# Designing a minibinder against a putative acetyltransferase

The target is a putative acetyltransferase from Actinomycetes.

Target sequence: MPDLVVRRVQPSDRPVMERLWLMFRHDMSEFQGQLPRPDGSFRTEWLEKVLTGDPEWAGYLISLGENPVGFCFMRALQQPVHVLNAFFMVRAVRRSGFGLRAVQEVLSHHPGPCDVAFQANNEKAVRFWQRVAMEVSGDVWTQEARPIAGKPDATPDLWISFKV

Starting binder sequence: SEKLKKLLKDPNASKEELKKALIEEFKGVTTKEEVFKVLSQGDVVYNEKAQEVIEELAKEYKEQGKKDLARFILQINYDAQGPNAY

This is the structural model for those sequences.
């Protein structure tokens, strides 16, 4: 079995991260409806925060052996409550337990209160994040719906708050 | 404001025009709820030009010592873009 490796993103990871970012933005387009730019790219604001070393952000590259399979971005790291901002695993390794293990490893680096948001109609995400919260903090977590700025007619996002 | 909403719809509007409009919108704004209202106008959180302006303004407000305003702007903006995981 190849080893699951979770490590901090470095600026030299830009080519790998840009490719994983494109795969992630493709998945996100189902929910956000944004099209690629004319050259096929998507906006990279989160990725640039990670790659340029913004102290509010941390990115983690997730690999099986030498094969990159995903990433996890944390933000609000200088604030009282951290946010798990983005999490992506390539489809080939989903539903294999690697996602849960990767997230637990990332969270172990960021103790304290943590929030994560996801779409309420994404049943797999709902179950996944509830499981993460349970595994990390036991029964001491909460879930609430929060309105989305600029989307008054959309179903509110679900937010889970837990402690690492 | 109607001015901001018109600029957001105009593909030819400059970043500088959008920035001036957003500065006016944030004038006197101090609370998370007030920032939420400003950022809920039009497609601010998805408009690429406006997003560049948002990042610039947050940085400038932080440099001016308006750290809470800068924080609220970025938090609400990123929250609206939401994570996705399977």

All structures and binding effects here are computed predictions, not experimental measurements.

## Step 1: F36M/Y46M

The starting binder is the first working design. Its F36, in helix 3, rests against target loop residues P147, I148 and A149, while its loop residue Y46 hydrogen-bonds to target R43 and K151. Say both become methionine: gain, loss, or no real change in binding?

Prediction: Loss.

M36 reaches only target A149. M46 keeps the backbone bond to target R43 and touches Q34 and K151, but no longer hydrogen-bonds to K151. Flexible methionines may be poor substitutes for rings here, though the blame cannot be divided between them. Neither swap is kept.

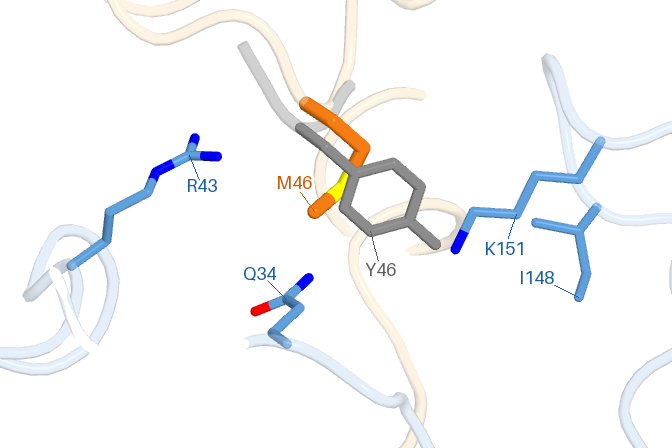
Y46M with target Q34, R43, I148 and K151, showing the old side chain in gray, the new one in orange and target residues in blue. The close-ups each come from a single predicted structure, whose polar contacts are dashed; the text counts only contacts that most of the models share.

## Step 2: E55D

Binder E55, in helix 4, forms a salt bridge with target K49. Is shortening it to aspartate a good or bad idea for binding?

Prediction: Neither, really. Binding holds about steady.

D55 still pairs with target K49, which suggests that charge matters more than exact reach. The working design retains E55.

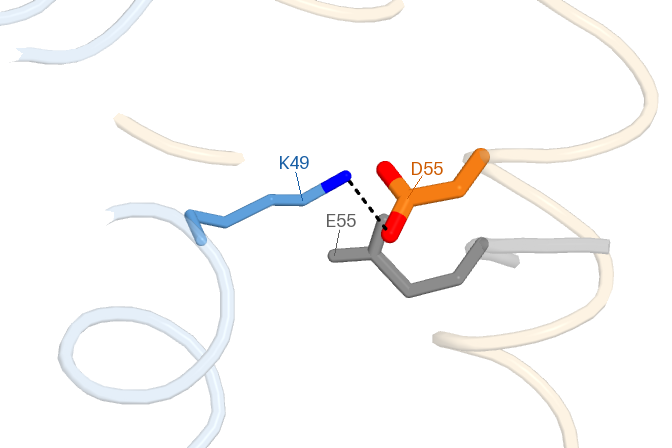
E55D beside target K49.

## Step 3: Y78W/A85L

Binder Y78, in helix 5, lies against target W46, W57 and R75. Binder A85, in the C-terminal loop, touches target W129. How would you characterise the binding outcome of Y78W/A85L?

Prediction: Severely impaired binding.

W78 keeps the old neighbours and adds target E56 and A76. L85, however, leaves target W129 and only grazes F24, M28, F87 and N122. Binder Q81 also loses its hydrogen bond to target W46. Either enlargement could disturb a close fit, and both are dropped.

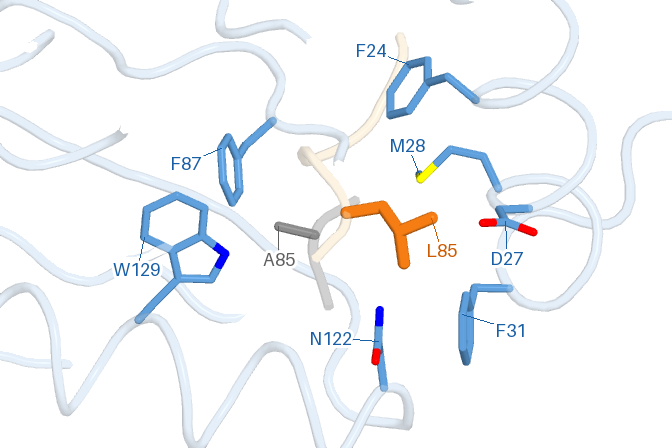
A85L among target F24, D27, M28, F31, F87, N122 and W129.

## Step 4: D79V

Binder D79, in helix 5, makes a salt bridge with target R75 and sits against target W159. Should you expect D79V to boost binding?

Prediction: No, expect a steep decline.

The variant cannot be placed reliably on the target, so its contacts are unknown. Valine offers the arginine no charge to pair with, and its branched side chain is less suited to a helix. Either could contribute. D79 stays.

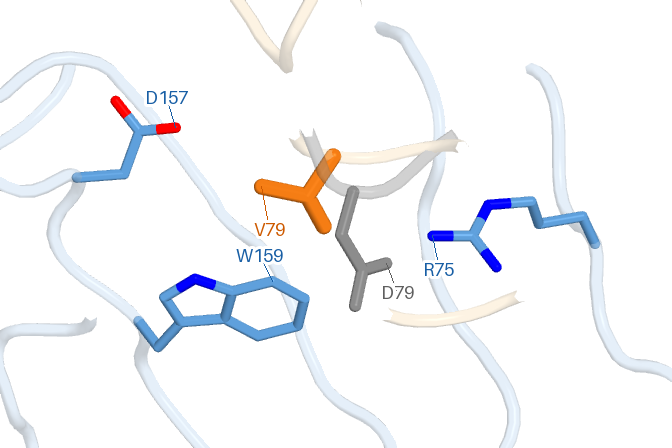
D79V with target R75, D157 and W159.

## Step 5: D79T

Threonine is shaped like valine but carries a hydroxyl. In place of binder D79, with its salt bridge to target R75 and contact with W159, could it give a tighter hold?

Prediction: No, a much looser hold.

T79 hydrogen-bonds to target R75 and still meets W159, yet this appears not to replace the charged pair. The valine and threonine results both point to a need for aspartate's charge, although their shared branching may also hurt. D79 again stays.

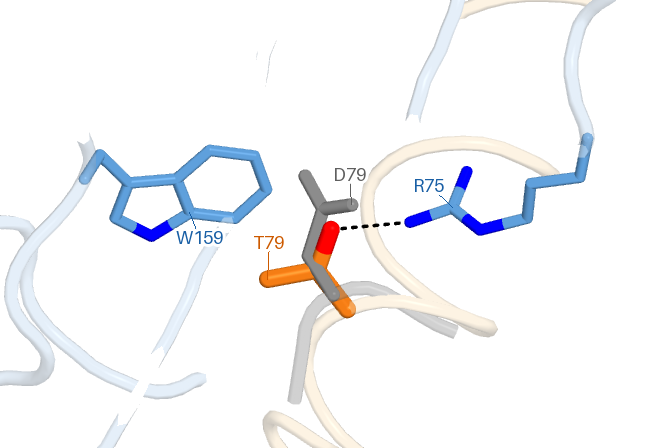
D79T with target R75 and W159.

## Step 6: A80I

Binder A80, in helix 5, touches target A149. What is a larger isoleucine likely to do to binding?

Prediction: Likely diminish it greatly.

I80 still touches target A149, but other contacts with that loop disappear: binder F36 loses target P147, binder S40 loses its hydrogen bond to the target G150 backbone, and binder Y46 no longer lies against target K151. The extra bulk probably displaces the loop, and new contacts by binder V45 and P83 do not compensate. Alanine is retained.

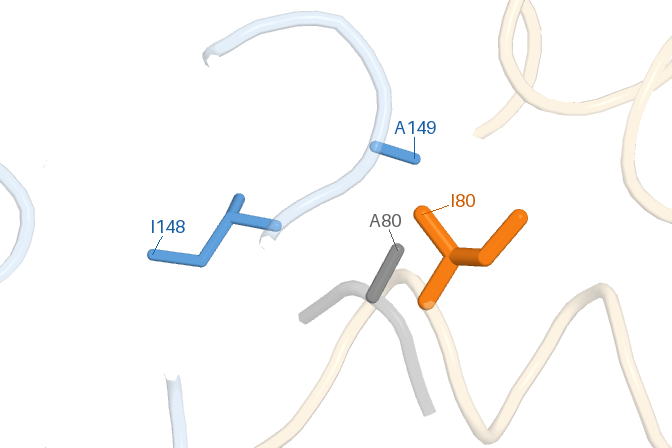
A80I next to target I148 and A149.

## Step 7: Q51W

Binder Q51, in helix 4, only brushes target R43 and E45. Say it becomes tryptophan: gain, loss, or no real change in binding?

Prediction: Gain.

W51 settles against target E45 and W46. Its broad ring probably covers surface that glutamine left underused. The benefit comes even though binder Q81 loses its hydrogen bond to target W46 and binder E48 ends up near the similarly charged target E45. Q51W joins the working design.

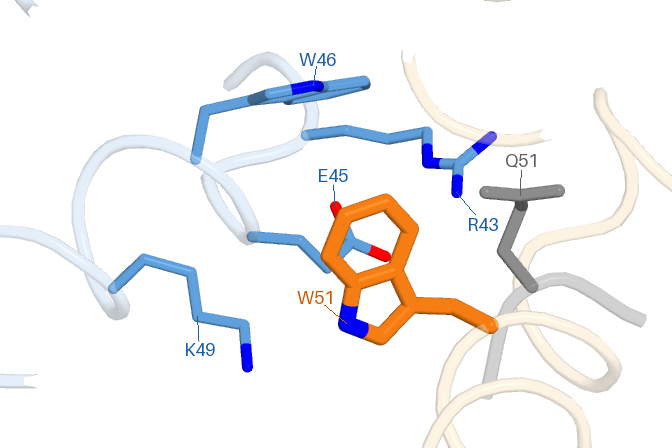
Q51W with target R43, E45, W46 and K49.

## Step 8: E48K/W51P

In helix 4, binder E48 forms a salt bridge with target R37, touches R43 and lies near E45. Binder W51 covers target E45 and W46. Is E48K/W51P a good or bad idea for binding?

Prediction: Bad idea; binding drops.

K48 finds no lasting partner, and P51 touches target R43 and E45 but not W46. Binder Y46 also loses its backbone bond to target R43. A positive charge near arginines and a proline within a helix are both plausible causes. The working design keeps E48 and W51.

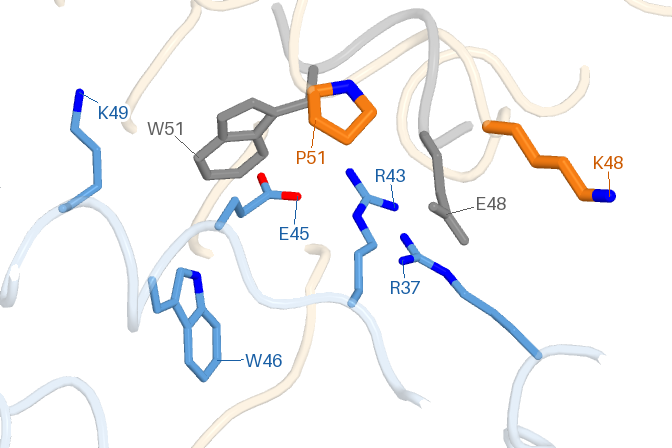
W51P and E48K with target R37, R43, E45, W46 and K49.

## Step 9: R71E

Binder R71, in helix 5, leans on target Q79. How would you characterise the binding outcome of reversing its charge?

Prediction: Essentially unchanged binding.

E71 leans on the same glutamine. That partner is neutral, which may explain why either charge serves. Binder P83 and N84 pick up contacts without a clear benefit, and the swap is not adopted at this step.

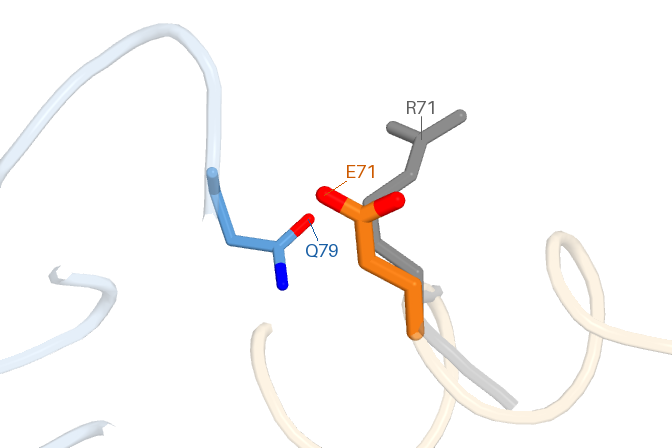
R71E beside target Q79.

## Step 10: N84W

In the working design, the binder's loop residue N84 touches target F24 and M28, hydrogen-bonds to Q32 and Q119, and pairs backbones with N85 and F87. Should you expect N84W to boost binding?

Prediction: Yes, a boost is likely.

W84 nestles among target W21, F24, R25, M28, Q32 and W46, keeping the bonds to Q32 and F87. Binder Y86 gains a hydrogen bond to target R94. Filling this largely aromatic, hydrophobic pocket seems to outweigh the lost bonds to target Q119 and N85. N84W is carried forward.

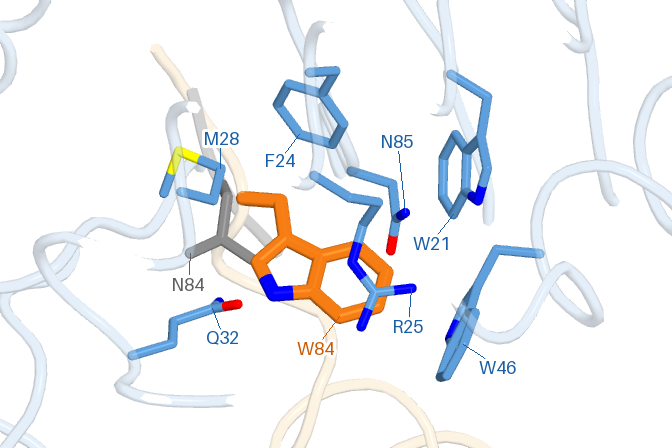
N84W among target W21, F24, R25, M28, Q32, W46 and N85.

## Step 11: E56K/R71E

Binder E56, in helix 4, has no consistent contact with the target, while binder R71 touches target Q79. Could E56K/R71E give a tighter hold?

Prediction: Yes, a tighter hold.

Binder K56 remains without a target partner. Binder E71 touches and hydrogen-bonds to target Q79, although it sits near the target's own negatively charged E56. Binder A85 gains a hydrogen bond from its backbone to target W129. These bonds may help, but R71E alone made little difference before W84 was present, and E56K is untested alone, so neither can claim the gain. Both enter the working design.

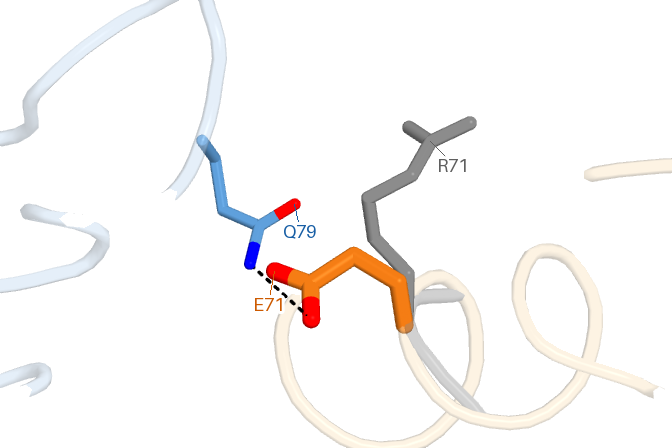
R71E next to target Q79.

## Step 12: F36L

Binder F36 spans target P147, I148 and A149. What is leucine, also hydrophobic but smaller, likely to do to binding?

Prediction: Likely diminish it sharply.

L36 reaches only target A149, as methionine did. Binder S40 loses contact with target A149, and binder E71 loses its hydrogen bond to target Q79. Hydrophobicity alone appears insufficient, and the flat ring is probably needed to cover this loop. F36 stays.

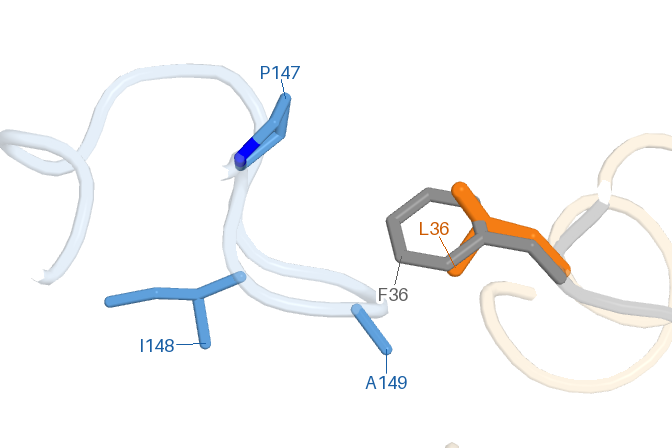
F36L with target P147, I148 and A149.

## Step 13: Y46F/E55V

Binder Y46 now touches target K151 and makes hydrogen bonds from its backbone to target R43 and from its side chain to the target A149 backbone. Binder E55 pairs with target K49. Say we introduce Y46F/E55V: gain, loss, or no real change in binding?

Prediction: A large loss.

No trustworthy binding arrangement emerges. The swaps remove both a hydrogen-bonding hydroxyl and a salt-bridging charge, and either or both could be responsible. Neither is kept.

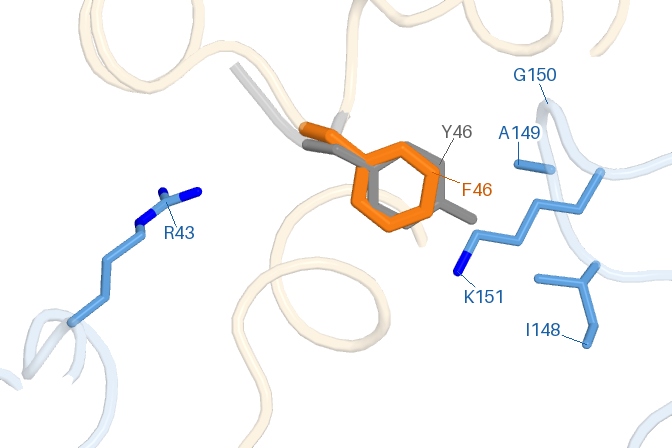
Y46F laid onto the earlier design's pose, with target R43, I148, A149, G150 and K151.

## Step 14: Y78F

In the working design, binder Y78 rests on target W57 and R75. Is removing its hydroxyl a good or bad idea for binding?

Prediction: Bad idea; binding drops steeply.

F78 keeps both neighbours and adds target W46, while binder A85 loses its backbone pairing with target A117. The hydroxyl seems important, but it has no evident hydrogen bond to the target, so the local contacts do not explain the drop. Tyrosine is retained.

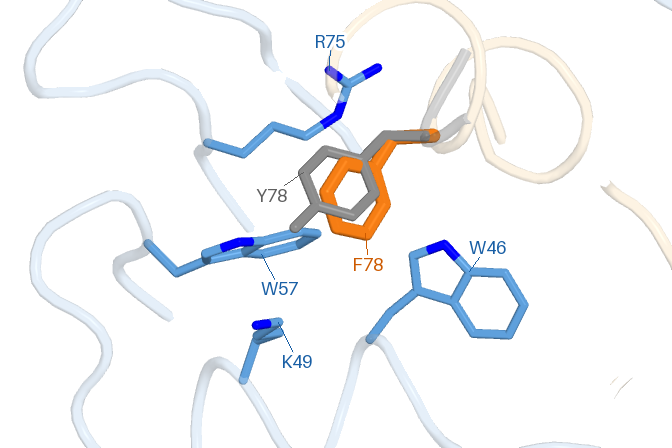
Y78F with target W46, K49, W57 and R75.

## Step 15: Y78L

Leucine would put a non-aromatic side chain where binder Y78 meets target W57 and R75. How would you characterise the binding outcome?

Prediction: Severely impaired binding.

L78 touches target W46, W57 and R75, but binder A85 loses its backbone bonds to target A117 and W129. Since phenylalanine also fares badly, loss of the ring cannot be the whole story. Tyrosine may position helix 5 so that the following loop seats well. Y78 stays.

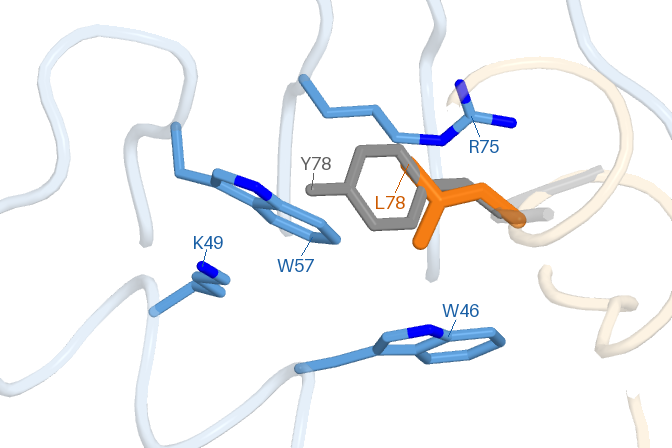
Y78L with target W46, K49, W57 and R75.

## The final design: Q51W/E56K/R71E/N84W

The best design overall is the one from step 11, which is predicted to bind far better than the starting binder.

Final binder sequence: SEKLKKLLKDPNASKEELKKALIEEFKGVTTKEEVFKVLSQGDVVYNEKAWEVIEKLAKEYKEQGKKDLAEFILQINYDAQGPWAY

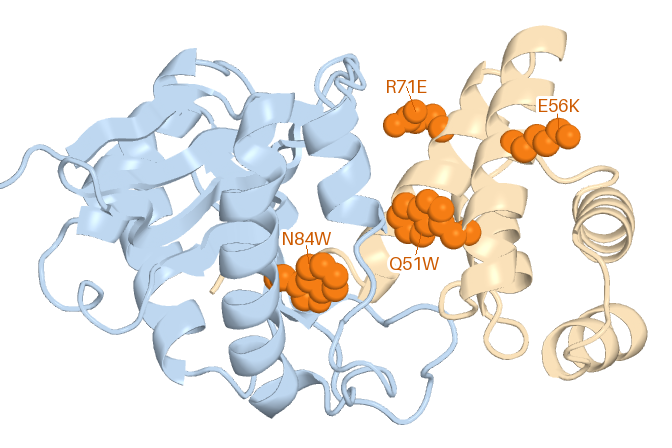
The whole final complex, with the target in pale blue, the binder in pale orange and side chains that differ from the start as orange spheres.

## What this target wants from a binder

The predictions favor large aromatic side chains where there is surface to cover: tryptophan at binder position 84 for the pocket around target W21, F24 and M28, tryptophan at 51 against target E45 and W46, and phenylalanine at 36 across target P147 to A149. At binder position 78 they favor tyrosine specifically, and at 80 a small alanine beside target A149.

They also favor aspartate at binder position 79, facing target R75. Glutamate or aspartate serves at 55, opposite target K49. Binder E48, Y46 and A85 look worth keeping for their contacts with target R37, the A149 to K151 loop and W129 respectively, although each was changed only alongside another residue. Binder K56 and E71 are supported as a pair.

The predictions argue against shrinking 36, enlarging 80, neutralising 79 or replacing Y78, even conservatively. Added bulk is predicted to help where there seems to be room for it, and to hurt where it disturbs existing contacts.